The target is the small subunit of exodeoxyribonuclease 7 from Chloracidobacterium.

Target sequence: MPTPKAPESLTYEAALAELEQIVQQMEDGQLPLEAALDLFERGMMLARHCRDRLLAAEQRIEIILKSADGSVITAPFAPTGDDADNE

Starting nanobody, numbered sequentially along the chain: QVQLQESGGGLVQAGGSLRLSCAASGSFDNVVSAGWYRQAPGKQREFVAISLYRSTYYAGSVKGRFTISRDNAKNTVYLQMNSLEPEDTAVYYCNVWADGSRYWGQGTQVTVSA

All structures and binding effects here come from computation, not measurement.

Problem: The first candidate combines D29S, Y53E and R102Q. The binder's D29 grazes target P2 and K5, its Y53 rests on P4, L39 and R42 and hydrogen-bonds to E18, and its R102 forms a salt bridge with D28. How do these edits alter the interaction?

Solution: The predicted interaction is enhanced, and this becomes the working design. E53 keeps P4 and forms a salt bridge with target R42, while S29 and Q102 only brush the target. The binder's V32 also reaches I22. The new charge pairing may help, but no edit is tested alone.

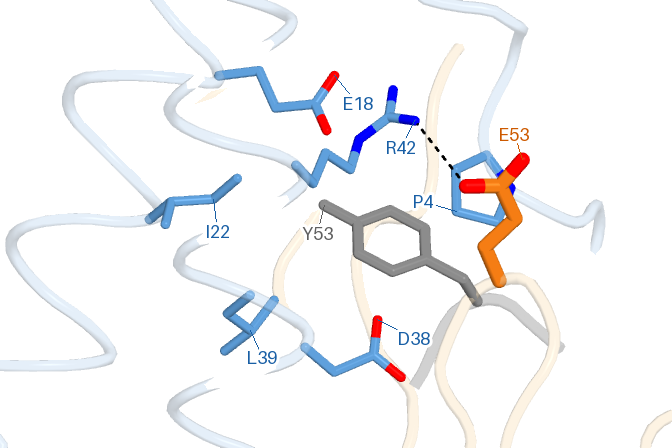
Y53E near target P4, E18, L39 and R42, with the old side chain gray, the new one orange and target residues blue. Throughout, dashed lines are the polar contacts of just the one model drawn; the description keeps to bonds found in a majority of the models.

Problem: In CDR1, the binder's V32 sits against target E18 and I22. How does V32L compare with the working design?

Solution: It probably matches it in predicted binding, so valine stays. The longer leucine also reaches target Q21 and L39, but the added contact brings no clear benefit here.

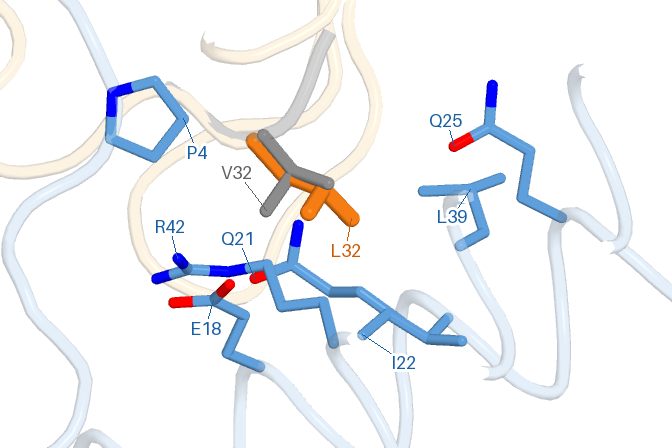
V32L beside target E18, Q21, I22 and L39.

Problem: The binder's N30 hydrogen-bonds to target E18 and the backbone of K5. Does N30Y reduce affinity?

Solution: Yes, predicted affinity falls, and N30 is kept. Tyrosine lies against E18 but makes neither bond, and nearby contacts shuffle. A compact amide seems better suited to linking the target's N-terminal tail with its helix.

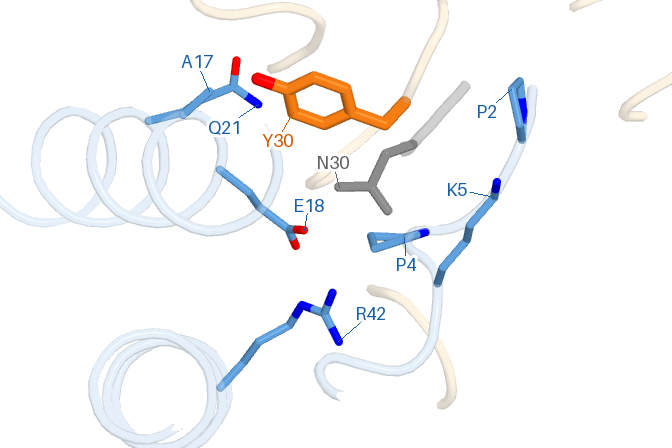
N30Y near target K5 and E18.

Problem: In CDR2, the binder's Y57 covers target E34, A35 and D38 and hydrogen-bonds to D38. What does Y57D do to the interaction?

Solution: The modelled interaction is diminished, and the edit is dropped. D57 settles against target P32 instead. It likely suffers from losing the ring's broad surface and from bringing negative charge to an acidic patch.

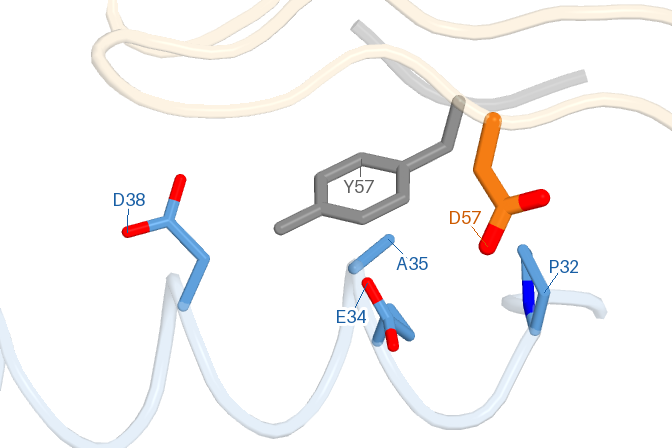
Y57D with target P32, E34, A35 and D38.

Problem: In CDR3, the binder's A98 just brushes target Q21. How does A98L measure up?

Solution: It is predicted to underperform, so alanine stays. Leucine finds no lasting contact, and the binder's F28 loses target M1. The extra bulk seems to have nothing to rest on, though the contacts leave the cause unclear.

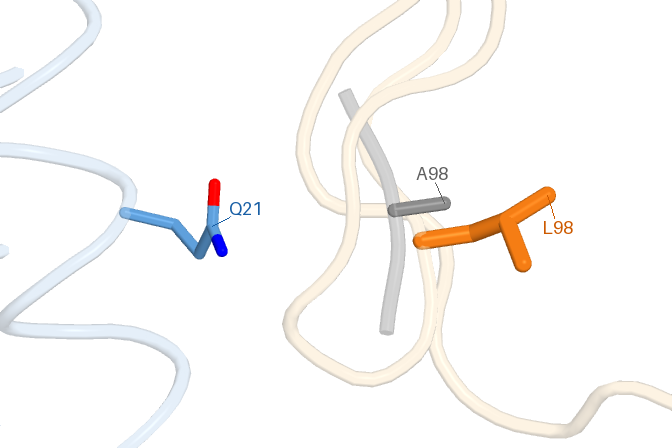
A98L near target Q21.

Problem: The binder's S29 makes only glancing contact with target K5. Does S29P weaken binding?

Solution: Yes, computed binding weakens, and serine remains. Proline has no stable contact with the target. So small a loss explains little, but proline restricts the backbone and may disfavor the shape CDR1 needs.

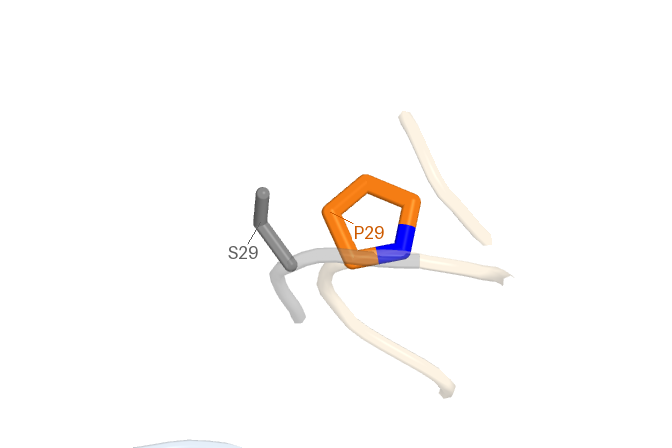
S29P, with no target residue close enough to be drawn.

Problem: This candidate joins V32I, I50G and W97Q. The binder's V32 meets target E18 and I22, its I50 skims Q25, L31 and A35, and its W97 lies across Q21, Q24 and Q25. How does the interaction change?

Solution: The predicted interaction is greatly diminished, and the edits are discarded. No reliable binding arrangement emerges, so there are no new contacts to read. Removing the tryptophan ring and the side chain at 50 may hollow out the binding face, but the three effects cannot be separated.

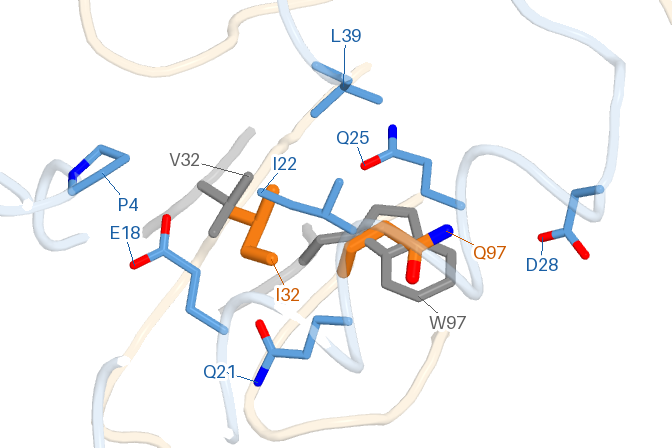
V32I and W97Q near target E18, Q21, I22 and Q25.

Problem: The binder's S55, in CDR2, hydrogen-bonds to target D38. How does S55G fare against the working design?

Solution: It is predicted to outperform it, and takes its place. Glycine only grazes D38, but the binder gains contacts elsewhere: N30 with target K5, F47 with Q30 and I50 with L31. Glycine's backbone freedom may let the loop settle better, outweighing the lost bond.

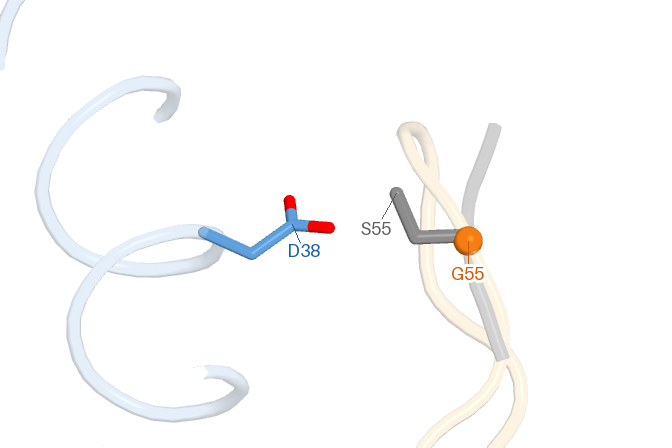
S55G beside target D38.

Problem: The binder's F28 rests on target M1, its S33 hydrogen-bonds to Q25, and its Y57 covers E34, A35 and D38. Do F28I, S33K and Y57P together reduce affinity?

Solution: Yes, predicted affinity drops sharply, and none is kept. I28 moves to target P2, K33 loses the bond to Q25, and P57 touches only P32 and E34. Each gives something up, so blame is uncertain, though the loss at 57 echoes Y57D.

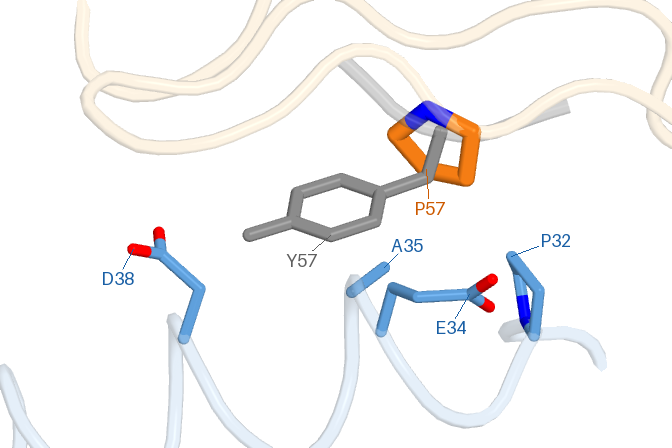
Y57P with target P32, E34, A35 and D38.

Problem: The binder's V32 still contacts target E18 and I22. How does V32L alter the interaction now that G55 is present?

Solution: The computed interaction is enhanced, and L32 joins the working design. Leucine again adds target Q21 and L39, plausibly filling space between the nonpolar I22 and L39. These are the same contacts as before, so they do not explain the different outcome. An edit's value may depend on its background.

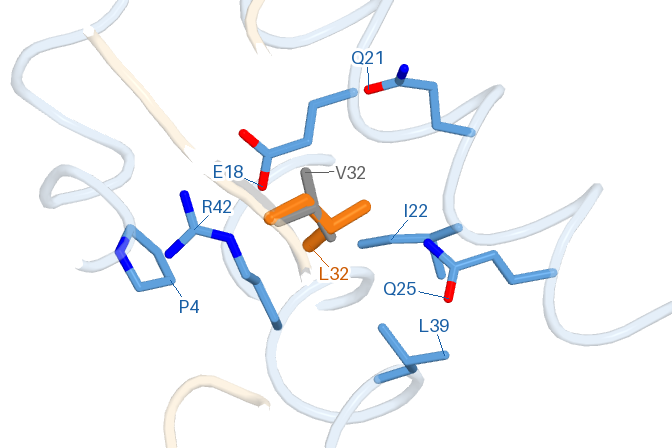
V32L among target E18, Q21, I22 and L39.

Problem: Next come F28V, R54S and Y57Q. The binder's F28 touches target M1, its R54 contacts D38 and forms a salt bridge with E41, and its Y57 spans E34, A35 and D38. How does this candidate compare?

Solution: It is predicted to underperform by a wide margin and is set aside. V28 merely skims target P2, and S54 bonds to D38 but loses E41. Q57 keeps contact with E34 and A35 and the bond to D38. Losing two rings and a salt bridge together probably costs more than these polar bonds can offset.

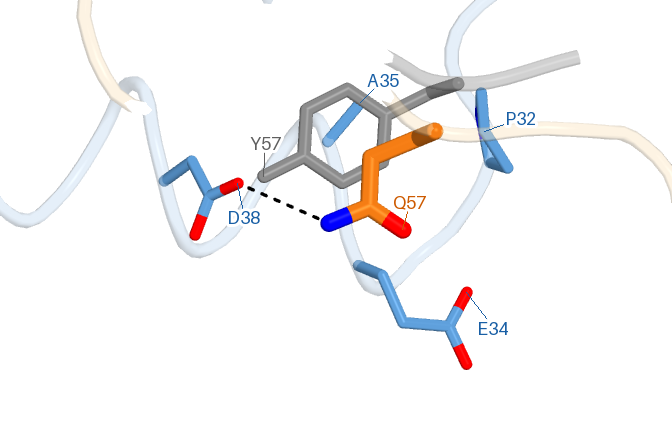
Y57Q near target E34, A35 and D38.

Problem: The binder's S101, in CDR3, hydrogen-bonds through its backbone to target Q21. Does S101N lower affinity?

Solution: No, predicted affinity stays about the same, and serine is retained. Asparagine makes the same backbone bond, which probably explains why the side chain matters little.

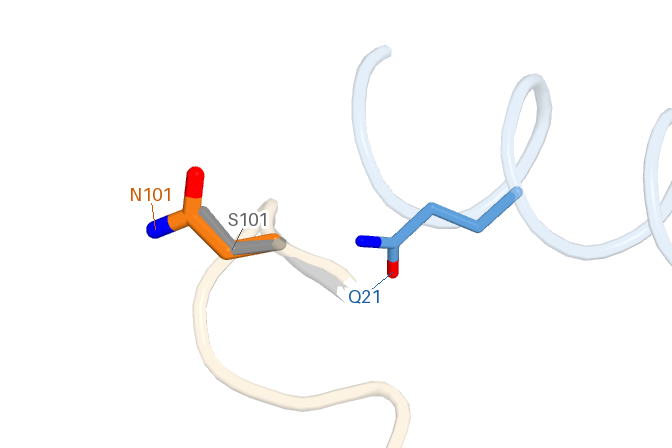
S101N beside target Q21.

Problem: The binder's L52 nestles against target A35, D38 and L39, its Y57 covers E34, A35 and D38, and its S101 bonds to Q21. What do L52I, Y57I and S101L do to the interaction?

Solution: The modelled interaction is much diminished, so the working design stands. L101 preserves the backbone bond, but I52 retains only D38, and I57 loses D38. The binder's F47 also leaves target Q30. The CDR2 edits are the likelier culprits, as isoleucine branches near the backbone and may fit this helix poorly.

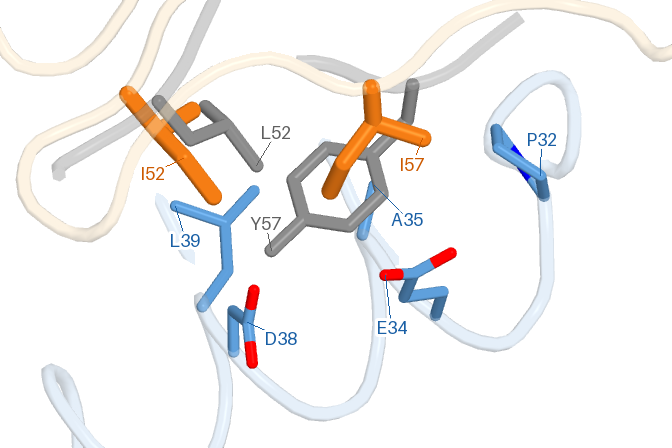
L52I and Y57I near target E34, A35, D38 and L39.

Problem: The binder's T56, in CDR2, has no lasting contact with the target. How does T56N compare with the working design?

Solution: It probably matches it in computed binding, and threonine stays. Asparagine does not engage the target either, as suits a position outside the binding face.

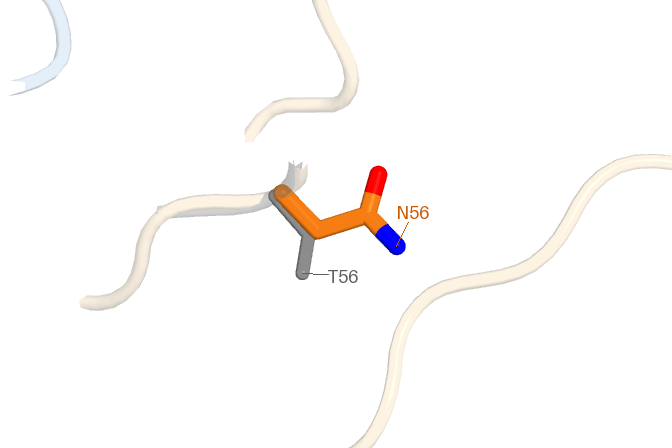
T56N, with no target residue near enough to be shown.

Problem: The binder's L32 touches target E18, Q21, I22 and L39, its Y58 grazes P32, and its S101 bonds to Q21. Do L32Y, Y58F and S101N together reduce affinity?

Solution: No, they raise predicted affinity, and all three enter the working design. Y32 keeps leucine's contacts, extends to target P4 and R42, and hydrogen-bonds to Q25 and the backbone of Q21 and I22. F58 and N101 touch the target only lightly. Tyrosine, offering both a ring and a hydroxyl, is the likeliest contributor, especially as S101N alone changed little, but it is not isolated.

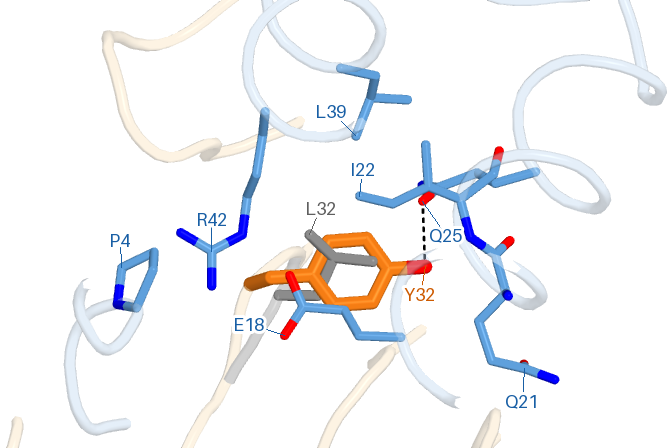
L32Y among target P4, E18, Q21, I22, Q25, L39 and R42.

Problem: The binder's S29 lightly touches target P2 and K5. How does S29R alter the interaction?

Solution: The predicted interaction is diminished, and serine is kept. R29 makes a backbone hydrogen bond to K5, but the binder's N30 trades its bonds to E18 and the K5 backbone for a different bond to K5, and Y32 loses its bond to Q21. Like proline, arginine may unsettle CDR1, and its positive charge is a poor neighbor for lysine.

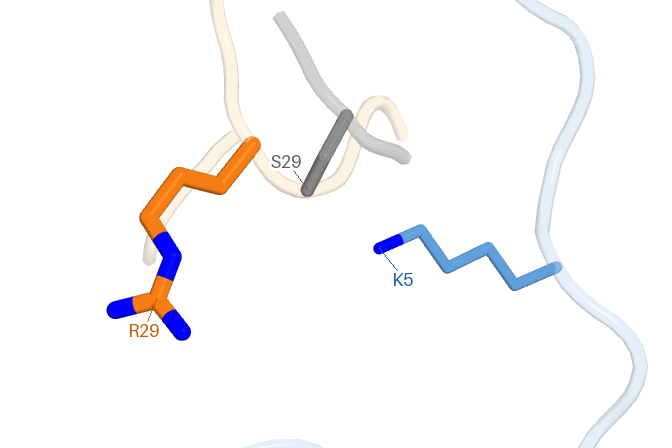
S29R beside target K5.

Problem: The binder's Y57 still lies over target E34, A35 and D38, hydrogen-bonding to D38. How does Y57S compare?

Solution: It is predicted to underperform severely and is not adopted. No dependable pose is found. Serine has a hydroxyl but lacks tyrosine's reach and flat surface, which suggests that the ring helps anchor the binder.

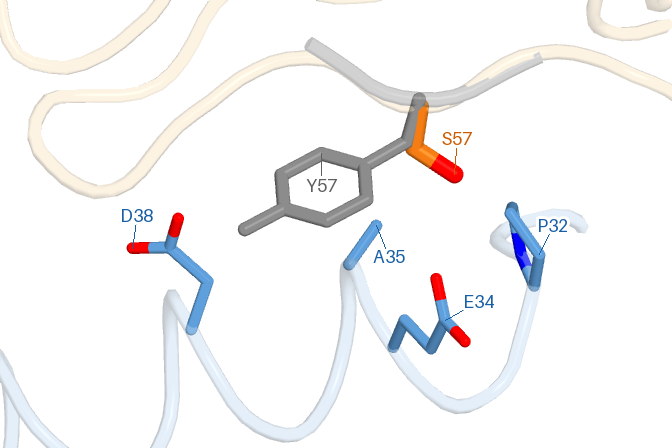
Y57S overlaid on the working design's pose, with target P32, E34, A35 and D38.

The best design overall carries D29S, V32Y, Y53E, S55G, Y58F, S101N and R102Q. Its predicted binding is far better than the starting nanobody's, and its interface is modelled with confidence.

Final sequence: QVQLQESGGGLVQAGGSLRLSCAASGSFSNVYSAGWYRQAPGKQREFVAISLERGTYFAGSVKGRFTISRDNAKNTVYLQMNSLEPEDTAVYYCNVWADGNQYWGQGTQVTVSA

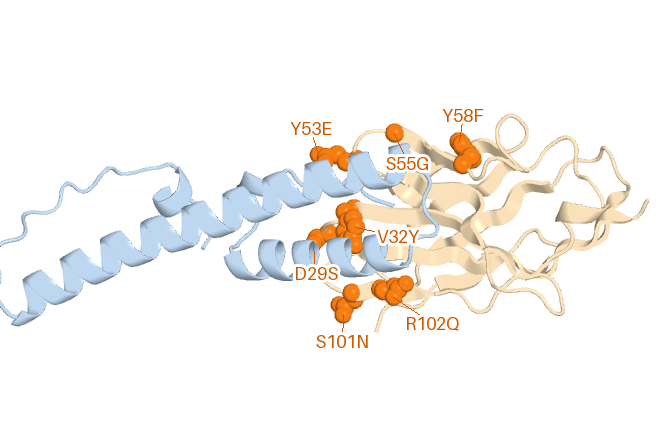
The final complex, with the target pale blue, the binder pale orange and the side chains that differ from the start as orange spheres.

The predictions favor a binder that grips the target's helices with aromatic side chains. Tyrosine at binder position 57 has the clearest support: it covers target E34, A35 and D38, and every candidate replacing it does worse. Position 32 appears to favor a large side chain reaching target I22 and L39, with tyrosine adding hydrogen bonds. N30 supplies a compact polar link to target K5 and E18, while glycine at 55 and serine at 29 seem to suit their loops.

Other preferences rest on combined edits and are less certain. They include the binder's W97 over target Q21, Q24 and Q25, L52 against A35 and L39, F28 on M1, and S33 bonded to Q25. Complementary charges also fit, with binder E53 facing target R42 and binder R54 facing target E41.

The predictions argue against removing the ring at binder position 57, putting tyrosine at 30 or leucine at 98, and placing proline or arginine at 29. Positions 56 and 101 accept asparagine with little computed effect.